# Mutating an antibody Fv against UPF0102 protein EPN94_02180

The target is UPF0102 protein EPN94_02180 from Nitrospirota.

Target sequence: MRRMKLIGSKGEDLAAEFLKKKGYKIISRNYKTPIGEVDIIAEDKDTIVFVEVKTRSNNSFGYPFEAVGSRKQHKLKNLALFYMKQRKKDLAVRFDVLSIHISEDKKEIEHIMDAFEV

Starting Fv, numbered sequentially along its heavy (H:) and light (L:) chains: VH: QVQLVQSGAEVKKPGASVKVSCKASGYNFDINLVNWVRQAPGQGLEWMGWILPFLGYTNYAQKVQGRVTMTADTSTSTAYMDLRSLRSDDTAVYYCARNQFPDSGGYYQLIDVWGQGTTVTVSS VL: DIVMTQTPLSLSVTPGQPASISCKSSQSLLDSNGDSDLYWYLQKPGQPPQLLIYEASKRHSGVPDRFSGSGSGTDFTLKISRVEAEDVGIYYCMQVLKEPYTFGQGTKVEIK

Predicted complex (target, then binder):
């Protein structure tokens, strides 16, 4: 009956809608600097949340935690420091991962809050 | 109010090194890139690279890779460009230029304020 | 490297008349936000470059409204609606989409 129908949108659009429905305020998308980029910056109450969006392939076996690699974690931590220095504030910050599995039959979103330490 | 003030003119022999300074004032030096751009006599502009002061991150143009070192001293708000193994075709005016990043999270490549330039002459 | 090509390389203009400078890039300058990462500079005689236009069409603070930028992707134009004596110098386009950042060859604008 229903075919694959996700057309024209990045998984990032799905991620942003998901976060809005959770009550997060989207501050920025595709936040770019010379030292790195992050998919979404959002606010969850008093916490600034840096969100990495990862899409899983249909060929994935099982559901291991989708880790953000150490190089990307380093870039994200430095990006958060840049963001805080630009605003001249110590901000409460958190790093989240949204894992999105898109197949012909379904869309699944797993929100991993506080995925790694600063 | 925002200002970049560069060190004075230099005359060097081939094979020597030169270190140009760029002292910033009037803005948050730590988080804004400093670009280095040179201009040979009668020629156009050539980008050499940038540095992000508070992290010490650099990116160099391929043409000068291996001969250039860019550094920054955040305690004095001063950027430095050290060019080694000078050749006569390194004779140019060297500029530093600030790359401003807006708070609002807009686009971040606003290279708006330039130093006065430092003439480096390489001759035997 | 992204090659930036300016035309003309030299331009003599009667005071009060319009001027137009073209800049073409060897590849699209559109970033992921849909903005064109194209800048225009004026270098007056004996001075460092000064920013006129950023993101192809946005006028920098303090730049007179007789300067306007247009274009997207690969083809860009700087227009001066009425050239004044203080507009003399060399105009450069610059791309900042990809390192190394690159400039056009420059367009020298003179008064007839």
């Amino acid at each position: 009956m229903r075919r694959m129908k996700l057309i024209g949108s990045k998984g990032e659009d799905l991620a942003a809608e998901f976060l809005k429905k959770k009550g997060y305020k989207i501050i920025s998308r595709n936040y770019k600097t010379p030292i790195g980029e992050v998919d979404i910056i959002a606010e969850d109450k008093d916490t600034i949340v840096f969100v990495e969006v990862k899409t899983r392939s249909n060929n994935s076996f099982g559901y291991p935690f989708e880790a953000v690699g150490s190089r990307k974690q380093h870039k994200l931590k430095n990006l958060a420091l840049f963001y805080m220095k630009q605003r001249k504030k110590d901000l409460a910050v958190r790093f989240d991962v949204l894992s999105i599995h898109i197949s012909e039959d379904k869309k699944e979103i797993e929100h991993i809050m506080d995925a790694f330490e600063v | 109010q925002v200002q970049l003030v560069q060190s004075g003119a230099e005359v060097k022999k081939p094979g020597a090194s030169v270190k140009v300074s760029c002292k910033a004032s009037g803005y948050n030096f730590d988080i804004n890139l400093v670009n280095w751009v040179r201009q040979a006599p009668g020629q156009g502009l050539e980008w050499m690279g940038w540095i992000l002061p508070f992290l010490g991150y650099t990116n160099y143009a391929q043409k000068v890779q291996g001969r250039v070192t860019m550094t920054a001293d955040t305690s004095t708000s001063t950027a430095y460009m050290d060019l080694r193994s000078l050749r006569s075709d390194d004779t140019a005016v060297y500029y530093c230029a600030r790359n401003q990043f807006p708070d609002s999270g807009g686009y971040y490549q606003l290279i708006d304020v330039w130093g006065q330039g430092t003439t480096v002459t390489v001759s035997s | 490297d992204i090659v930036m090509t300016q035309t003309p390389l030299s331009l003599s203009v009667t005071p009060g008349q319009p001027a137009s400078i073209s800049c073409k890039s060897s590849q699209s300058l559109l970033d992921s936000n849909g903005d064109s990462d194209l800048y225009w500079y004026l270098q007056k005689p004996g001075q460092p470059p000064q920013l006129l236009i950023y993101e192809a069409s946005k006028r920098h603070s303090g730049v007179p409204d007789r300067f306007s930028g247009s274009g997207s992707g690969t083809d860009f134009t700087l227009k001066i609606s009425r050239v004044e004596a203080e507009d003399v110098g060399i105009y450069y386009c610059m791309q900042v989409l990809k390192e190394p950042y690159t400039f056009g060859q420059g367009t020298k604008v003179e008064i007839k």

Every structure here, and every gain, loss or lack of change in binding, is computed rather than measured.

## Round 1

The first variant combines H:I31M, H:F101L and H:Y108D. In CDR-H1, H:Ile31 lies against the target's helical residues Phe82, Lys85 and Gln86. In CDR-H3, H:Phe101 touches target Pro34 and makes a backbone hydrogen bond to Gln86, while H:Tyr108 has no steady partner.

Judged against the parent sequence, the variant's predicted hold on the target is neither firmer nor looser. No reliable pose emerges to explain this, and the parent stays.

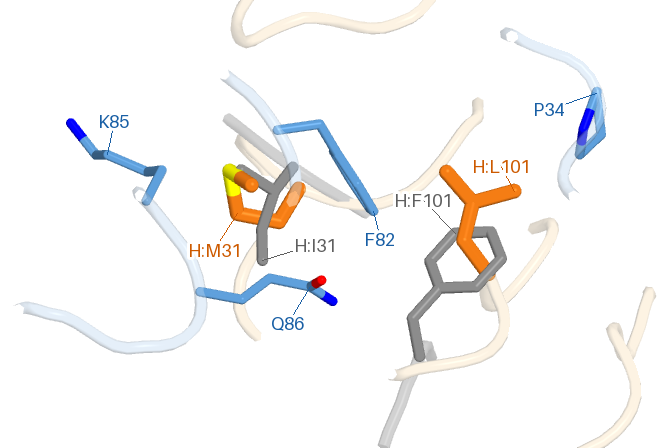
H:I31M and H:F101L near Pro34, Phe82, Lys85 and Gln86, with old side chains gray, new ones orange and target residues blue. Each close-up shows one of several predicted models, with close polar atoms joined by dashes; a bond that most other predictions lack is treated as absent in the text.

## Round 2

H:I31N changes the same helix-facing isoleucine, together with H:Y57F and H:D103H. In CDR-H2, H:Tyr57 rests on target Ile35 and hydrogen-bonds to His74 and Asn78. H:Asp103 grazes target Gln86 and Arg87.

Should these mutations be made, recognition of the target is expected to deteriorate, so they are dropped. The pose is uncertain. Losing a hydrophobic side chain at H:31 may be costly, but no single mutation can be blamed.

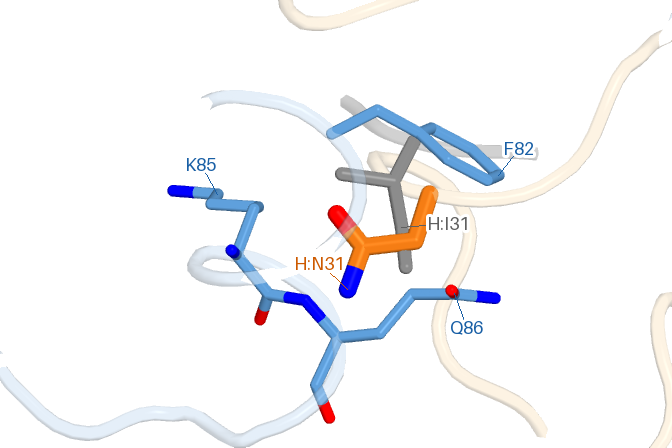
H:I31N beside target Phe82, Lys85 and Gln86.

## Round 3

H:Y57L replaces the tyrosine that meets target Ile35, His74 and Asn78. With it comes L:D37Y, at a CDR-L1 position with no lasting contact.

With both in place, predicted binding is stronger than for the parent sequence, and this variant becomes the parent. H:Leu57 gives up the hydrogen bonds but keeps Ile35, while L:Tyr37 brushes target Lys32. The Fv shifts, bringing H:Trp50 onto Ile35 and H:Gln109 onto target Pro34. Fuller cover of this nonpolar loop may explain the gain, though neither mutation is tested alone.

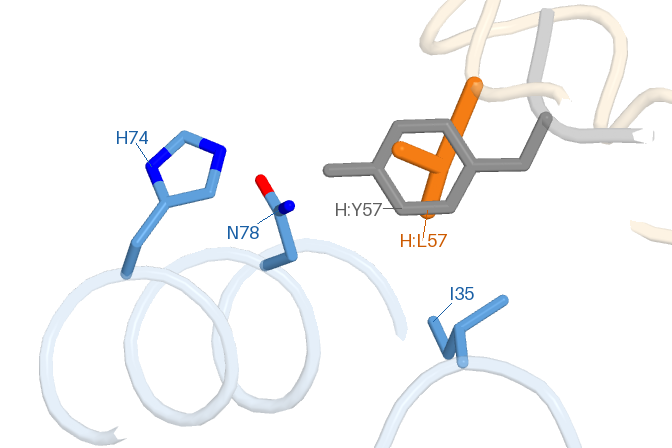
H:Y57L with target Ile35, His74 and Asn78.

## Round 4

Next come H:L55I and L:N33M. In CDR-H2, H:Leu55 leans on target Asn78, and in CDR-L1, L:Asn33 hydrogen-bonds to target Asn30.

Modelled binding after these mutations is worse than that of the parent sequence, which is retained. Methionine cannot reproduce the amide's hydrogen bonding, and isoleucine branches closer to the backbone than leucine. Either could matter, but there is no dependable structure to check.

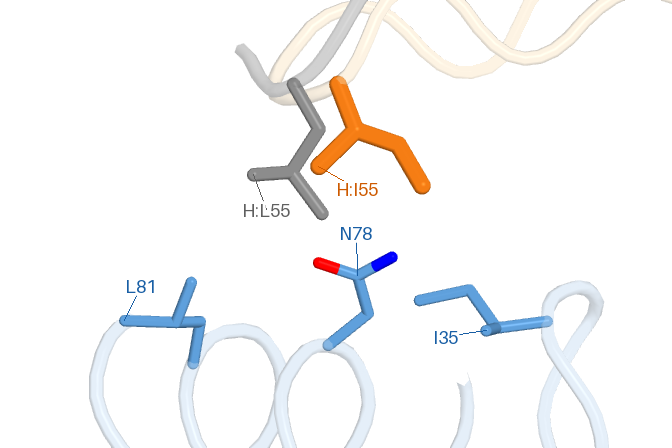
H:L55I near target Ile35, Asn78 and Leu81.

## Round 5

H:L52Y enlarges a CDR-H2 residue that, in the current parent, contacts only target Ile35.

Compared with the parent sequence, the variant has a firmer computed hold, and the mutation is carried forward. H:Tyr52 reaches both Ile35 and Phe82, suggesting that its ring usefully spans the target's loop and helix. As the pose adjusts, H:Ile31 gains a backbone hydrogen bond to target Gln86, and H:Leu57 meets Asn78. These gains apparently outweigh losing the H:Asp30 salt bridge to target Lys85, the H:Phe54 contact with Phe82 and the H:Pro102 backbone bond to Gln86.

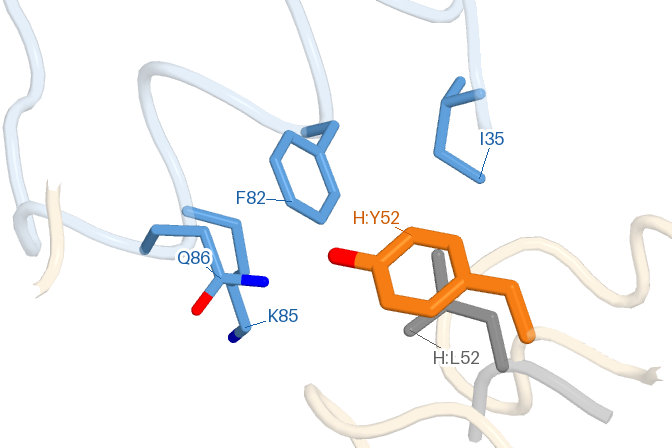
H:L52Y among target Ile35, Phe82, Lys85 and Gln86.

## Round 6

H:L55I is now tried alone. In this parent, H:Leu55 sits against target Leu81.

If the swap is made, recognition is predicted to deteriorate, so leucine stays. H:Ile55 touches target Asn78 instead of Leu81. Moving the branch probably trades a well-matched hydrophobic contact for a less useful one with a polar residue.

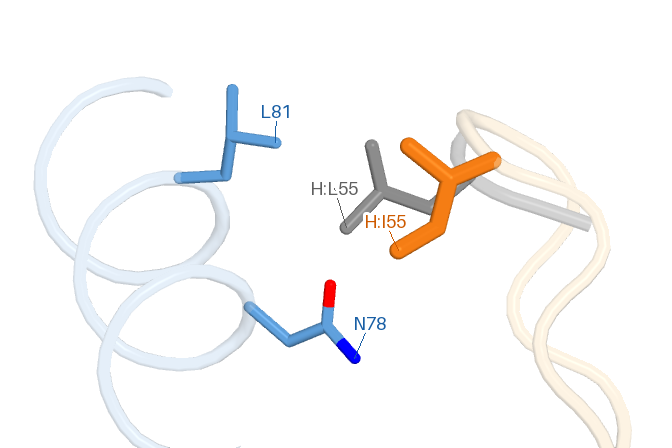
H:L55I beside target Asn78 and Leu81.

## Round 7

H:S104L and H:G106S both alter CDR-H3. H:Ser104 skims target Arg87, and H:Gly106 lightly touches Tyr31, Lys32, Thr33 and Phe82.

With this pair in place, computed binding is much weaker than for the parent sequence, and both are discarded. H:Leu104 contacts target Ile27, Tyr31 and Tyr83, while H:Ser106 finds no stable partner. The shifted pose adds packing by H:Phe54 and H:Phe101 but breaks the H:Ile31 backbone bond to target Gln86. The loop may need glycine's small size or flexibility. Added contacts alone are a poor guide.

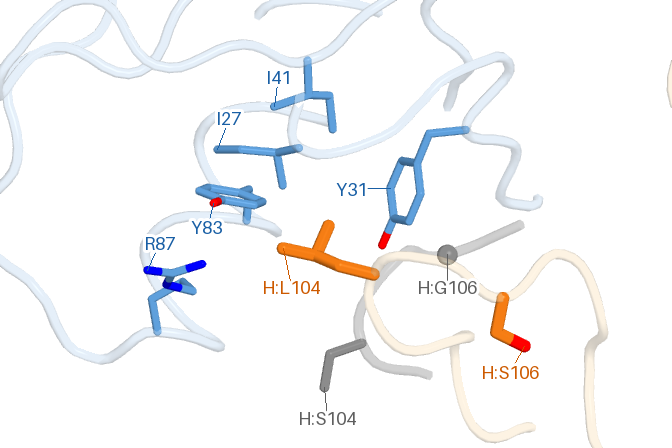
H:S104L and H:G106S, with the old binder laid onto the new pose, near target Ile27, Tyr31, Ile41, Tyr83 and Arg87.

## Round 8

This variant carries H:L33I, H:Y52P and L:E99Y. H:Leu33 presses on target Pro34, which L:Glu99 in CDR-L3 only grazes. H:Tyr52 spans target Ile35 and Phe82.

Predicted binding after these mutations is far worse than that of the parent sequence, so none is kept. No trustworthy pose is available. Proline is a plausible cause, since it removes the aromatic ring and constrains the backbone, but the other mutations may contribute.

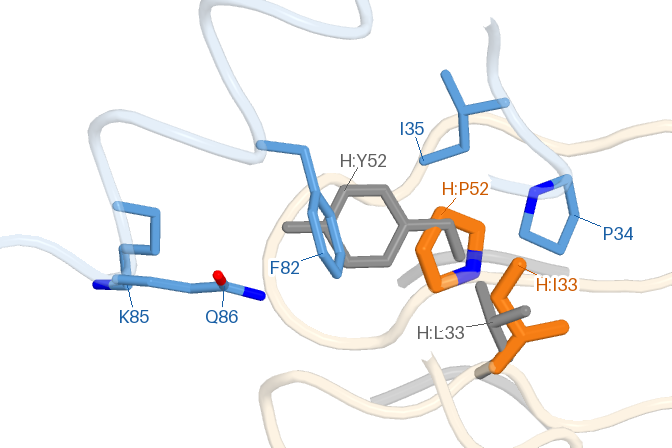
H:Y52P and H:L33I with target Pro34, Ile35, Phe82, Lys85 and Gln86.

## Round 9

L:S32W puts a large ring in CDR-L1, where serine makes only glancing contact with target Leu6 and Asn30.

Set against the parent sequence, the variant's modelled grip is about the same, and serine remains. L:Trp32 lies against target Lys5 and Asn30. These polar residues may offer little reward for extra hydrophobic bulk.

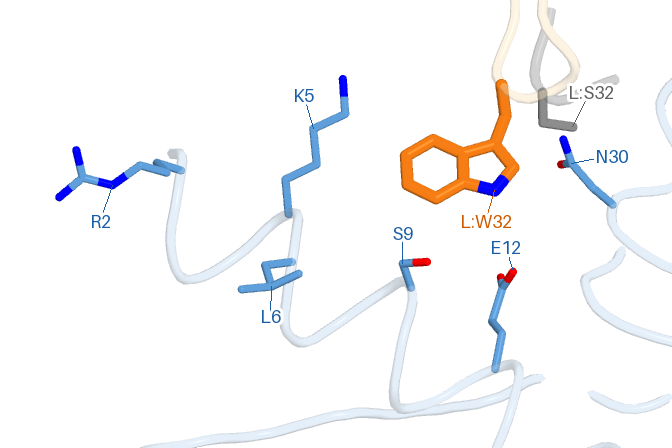
L:S32W near target Arg2, Lys5, Leu6, Ser9, Glu12 and Asn30.

## Round 10

H:Y52K replaces the ring on target Ile35 and Phe82, while H:Q109A shortens the CDR-H3 residue resting on target Pro34.

Should both be made, recognition is expected to deteriorate sharply, so the parent stands. The new contacts cannot be placed reliably. A charge probably suits the nonpolar patch poorly, and alanine may leave Pro34 less covered.

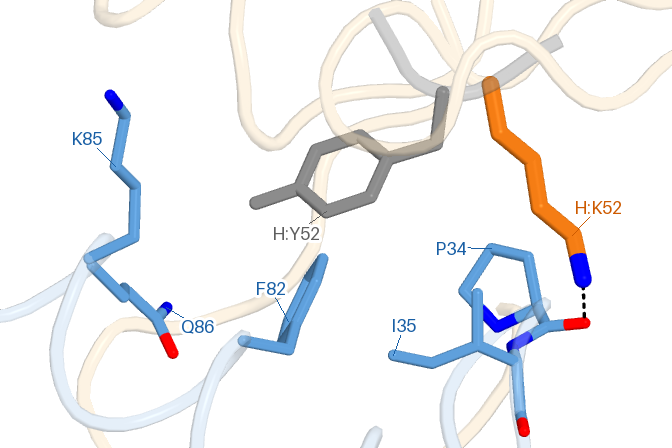
H:Y52K among target Pro34, Ile35, Phe82, Lys85 and Gln86.

## Round 11

H:Y52L is combined with H:S104E and L:K98Q. H:Tyr52 contacts target Ile35 and Phe82, H:Ser104 just reaches Arg87, and L:Lys98 in CDR-L3 has no steady partner.

With these in place, predicted binding is far weaker than for the parent sequence, and the variant is set aside. H:Leu52 keeps only Ile35. In a shifted pose, H:Glu104 forms a salt bridge with target Arg87, H:Asp30 regains Lys85, and H:Phe54 meets Leu81 and Phe82. These additions seemingly cannot offset losing the tyrosine and the H:Ile31 backbone bond to target Gln86.

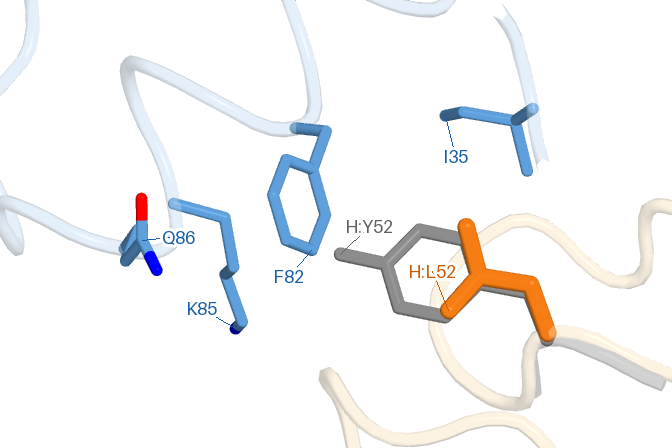
H:Y52L with target Ile35, Phe82, Lys85 and Gln86.

## Round 12

H:D30E in CDR-H1 is joined by H:D103N and L:K98Q. None of the old residues touches the target consistently in this parent.

Computed binding after these mutations is better than that of the parent sequence, and all three are adopted. The pose shifts, and H:Glu30 lies along target Lys85 and forms a salt bridge with it. H:Asn103 and L:Gln98 still lack steady contacts. Glutamate's longer reach is a plausible explanation, though its effect is not isolated.

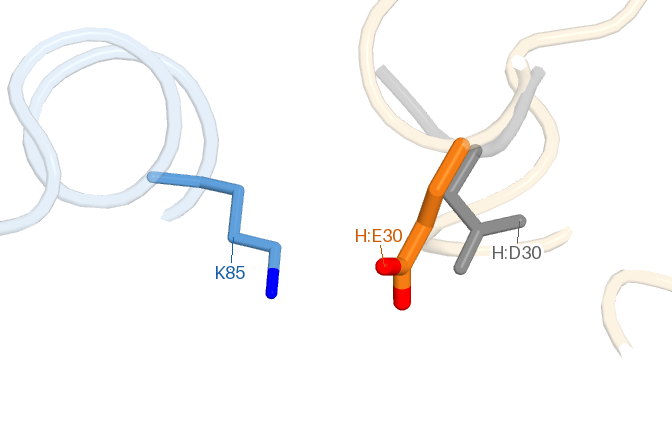
H:D30E beside target Lys85.

## Round 13

H:Y52L is tested on its own, removing the ring that meets target Ile35 and Phe82.

Judged against the parent sequence, the variant's predicted hold is far looser, so tyrosine stays. Leucine again touches only Ile35, and the shift costs H:Ile31 its backbone bond to target Gln86. H:Phe54 picks up Phe82 and the H:Pro102 backbone bonds to Gln86, but these appear to be poor substitutes. This time the loss can be traced to H:52 alone.

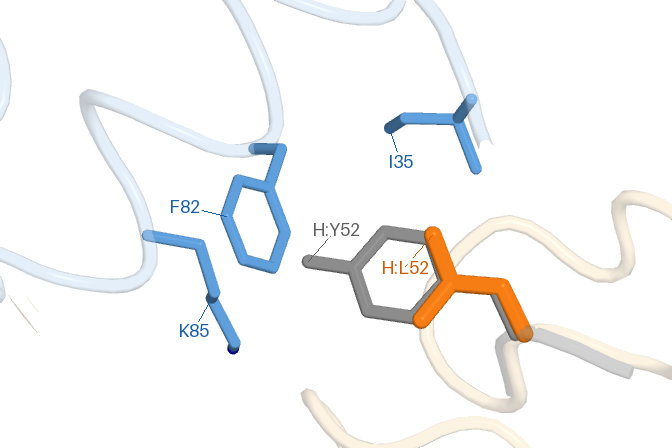
H:Y52L near target Ile35, Phe82 and Lys85.

## Round 14

L:N33T changes the CDR-L1 asparagine that hydrogen-bonds to the backbone of target Asn30.

Should it be made, recognition is predicted to continue essentially unaltered, and the parent is kept. L:Thr33 makes no lasting contact, which suggests that the hydrogen bond contributes little.

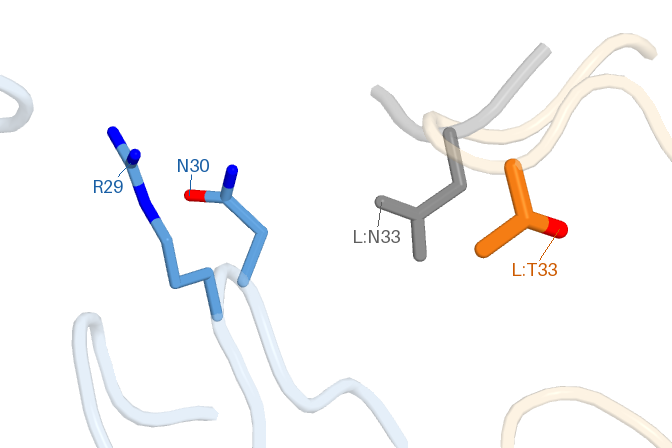
L:N33T beside target Arg29 and Asn30.

## What the predictions favor

The best design is the round 12 variant, carrying H:D30E, H:L52Y, H:Y57L, H:D103N, L:D37Y and L:K98Q. It is predicted to bind far better than the starting Fv, with moderate confidence in the modelled interface.

Final sequence: VH: QVQLVQSGAEVKKPGASVKVSCKASGYNFEINLVNWVRQAPGQGLEWMGWIYPFLGLTNYAQKVQGRVTMTADTSTSTAYMDLRSLRSDDTAVYYCARNQFPNSGGYYQLIDVWGQGTTVTVSS VL: DIVMTQTPLSLSVTPGQPASISCKSSQSLLDSNGDSYLYWYLQKPGQPPQLLIYEASKRHSGVPDRFSGSGSGTDFTLKISRVEAEDVGIYYCMQVLQEPYTFGQGTKVEIK

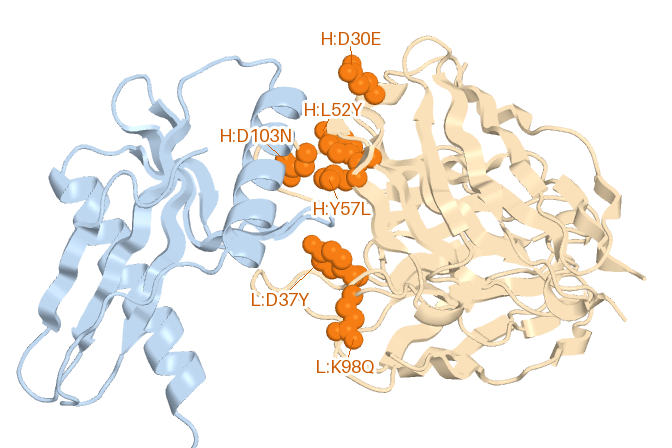
The final complex, with the target pale blue, the binder pale orange and side chains that differ from the start as orange spheres.

The predictions favor a largely hydrophobic heavy-chain surface covering both the target's Pro34–Ile35 loop and its helical face from Asn78 to Gln86. The clearest preferences are tyrosine at H:52, spanning Ile35 and Phe82, and leucine over isoleucine at H:55, against Leu81. H:Leu33, H:Trp50, H:Phe101 and H:Gln109 surround Pro34, while H:Ile31 and H:Phe54 lie on the helix. Leucine at H:57 and a glutamate at H:30 that reaches target Lys85 also look favorable, although each arrives with other mutations.

The predictions argue against giving up the H:52 ring, even when salt bridges form elsewhere, and against enlarging H:Ser104 and H:Gly106 together. The single mutations at L:32 and L:33 make little difference, so this target appears to reward mainly the fit of the heavy chain across its loop and helix.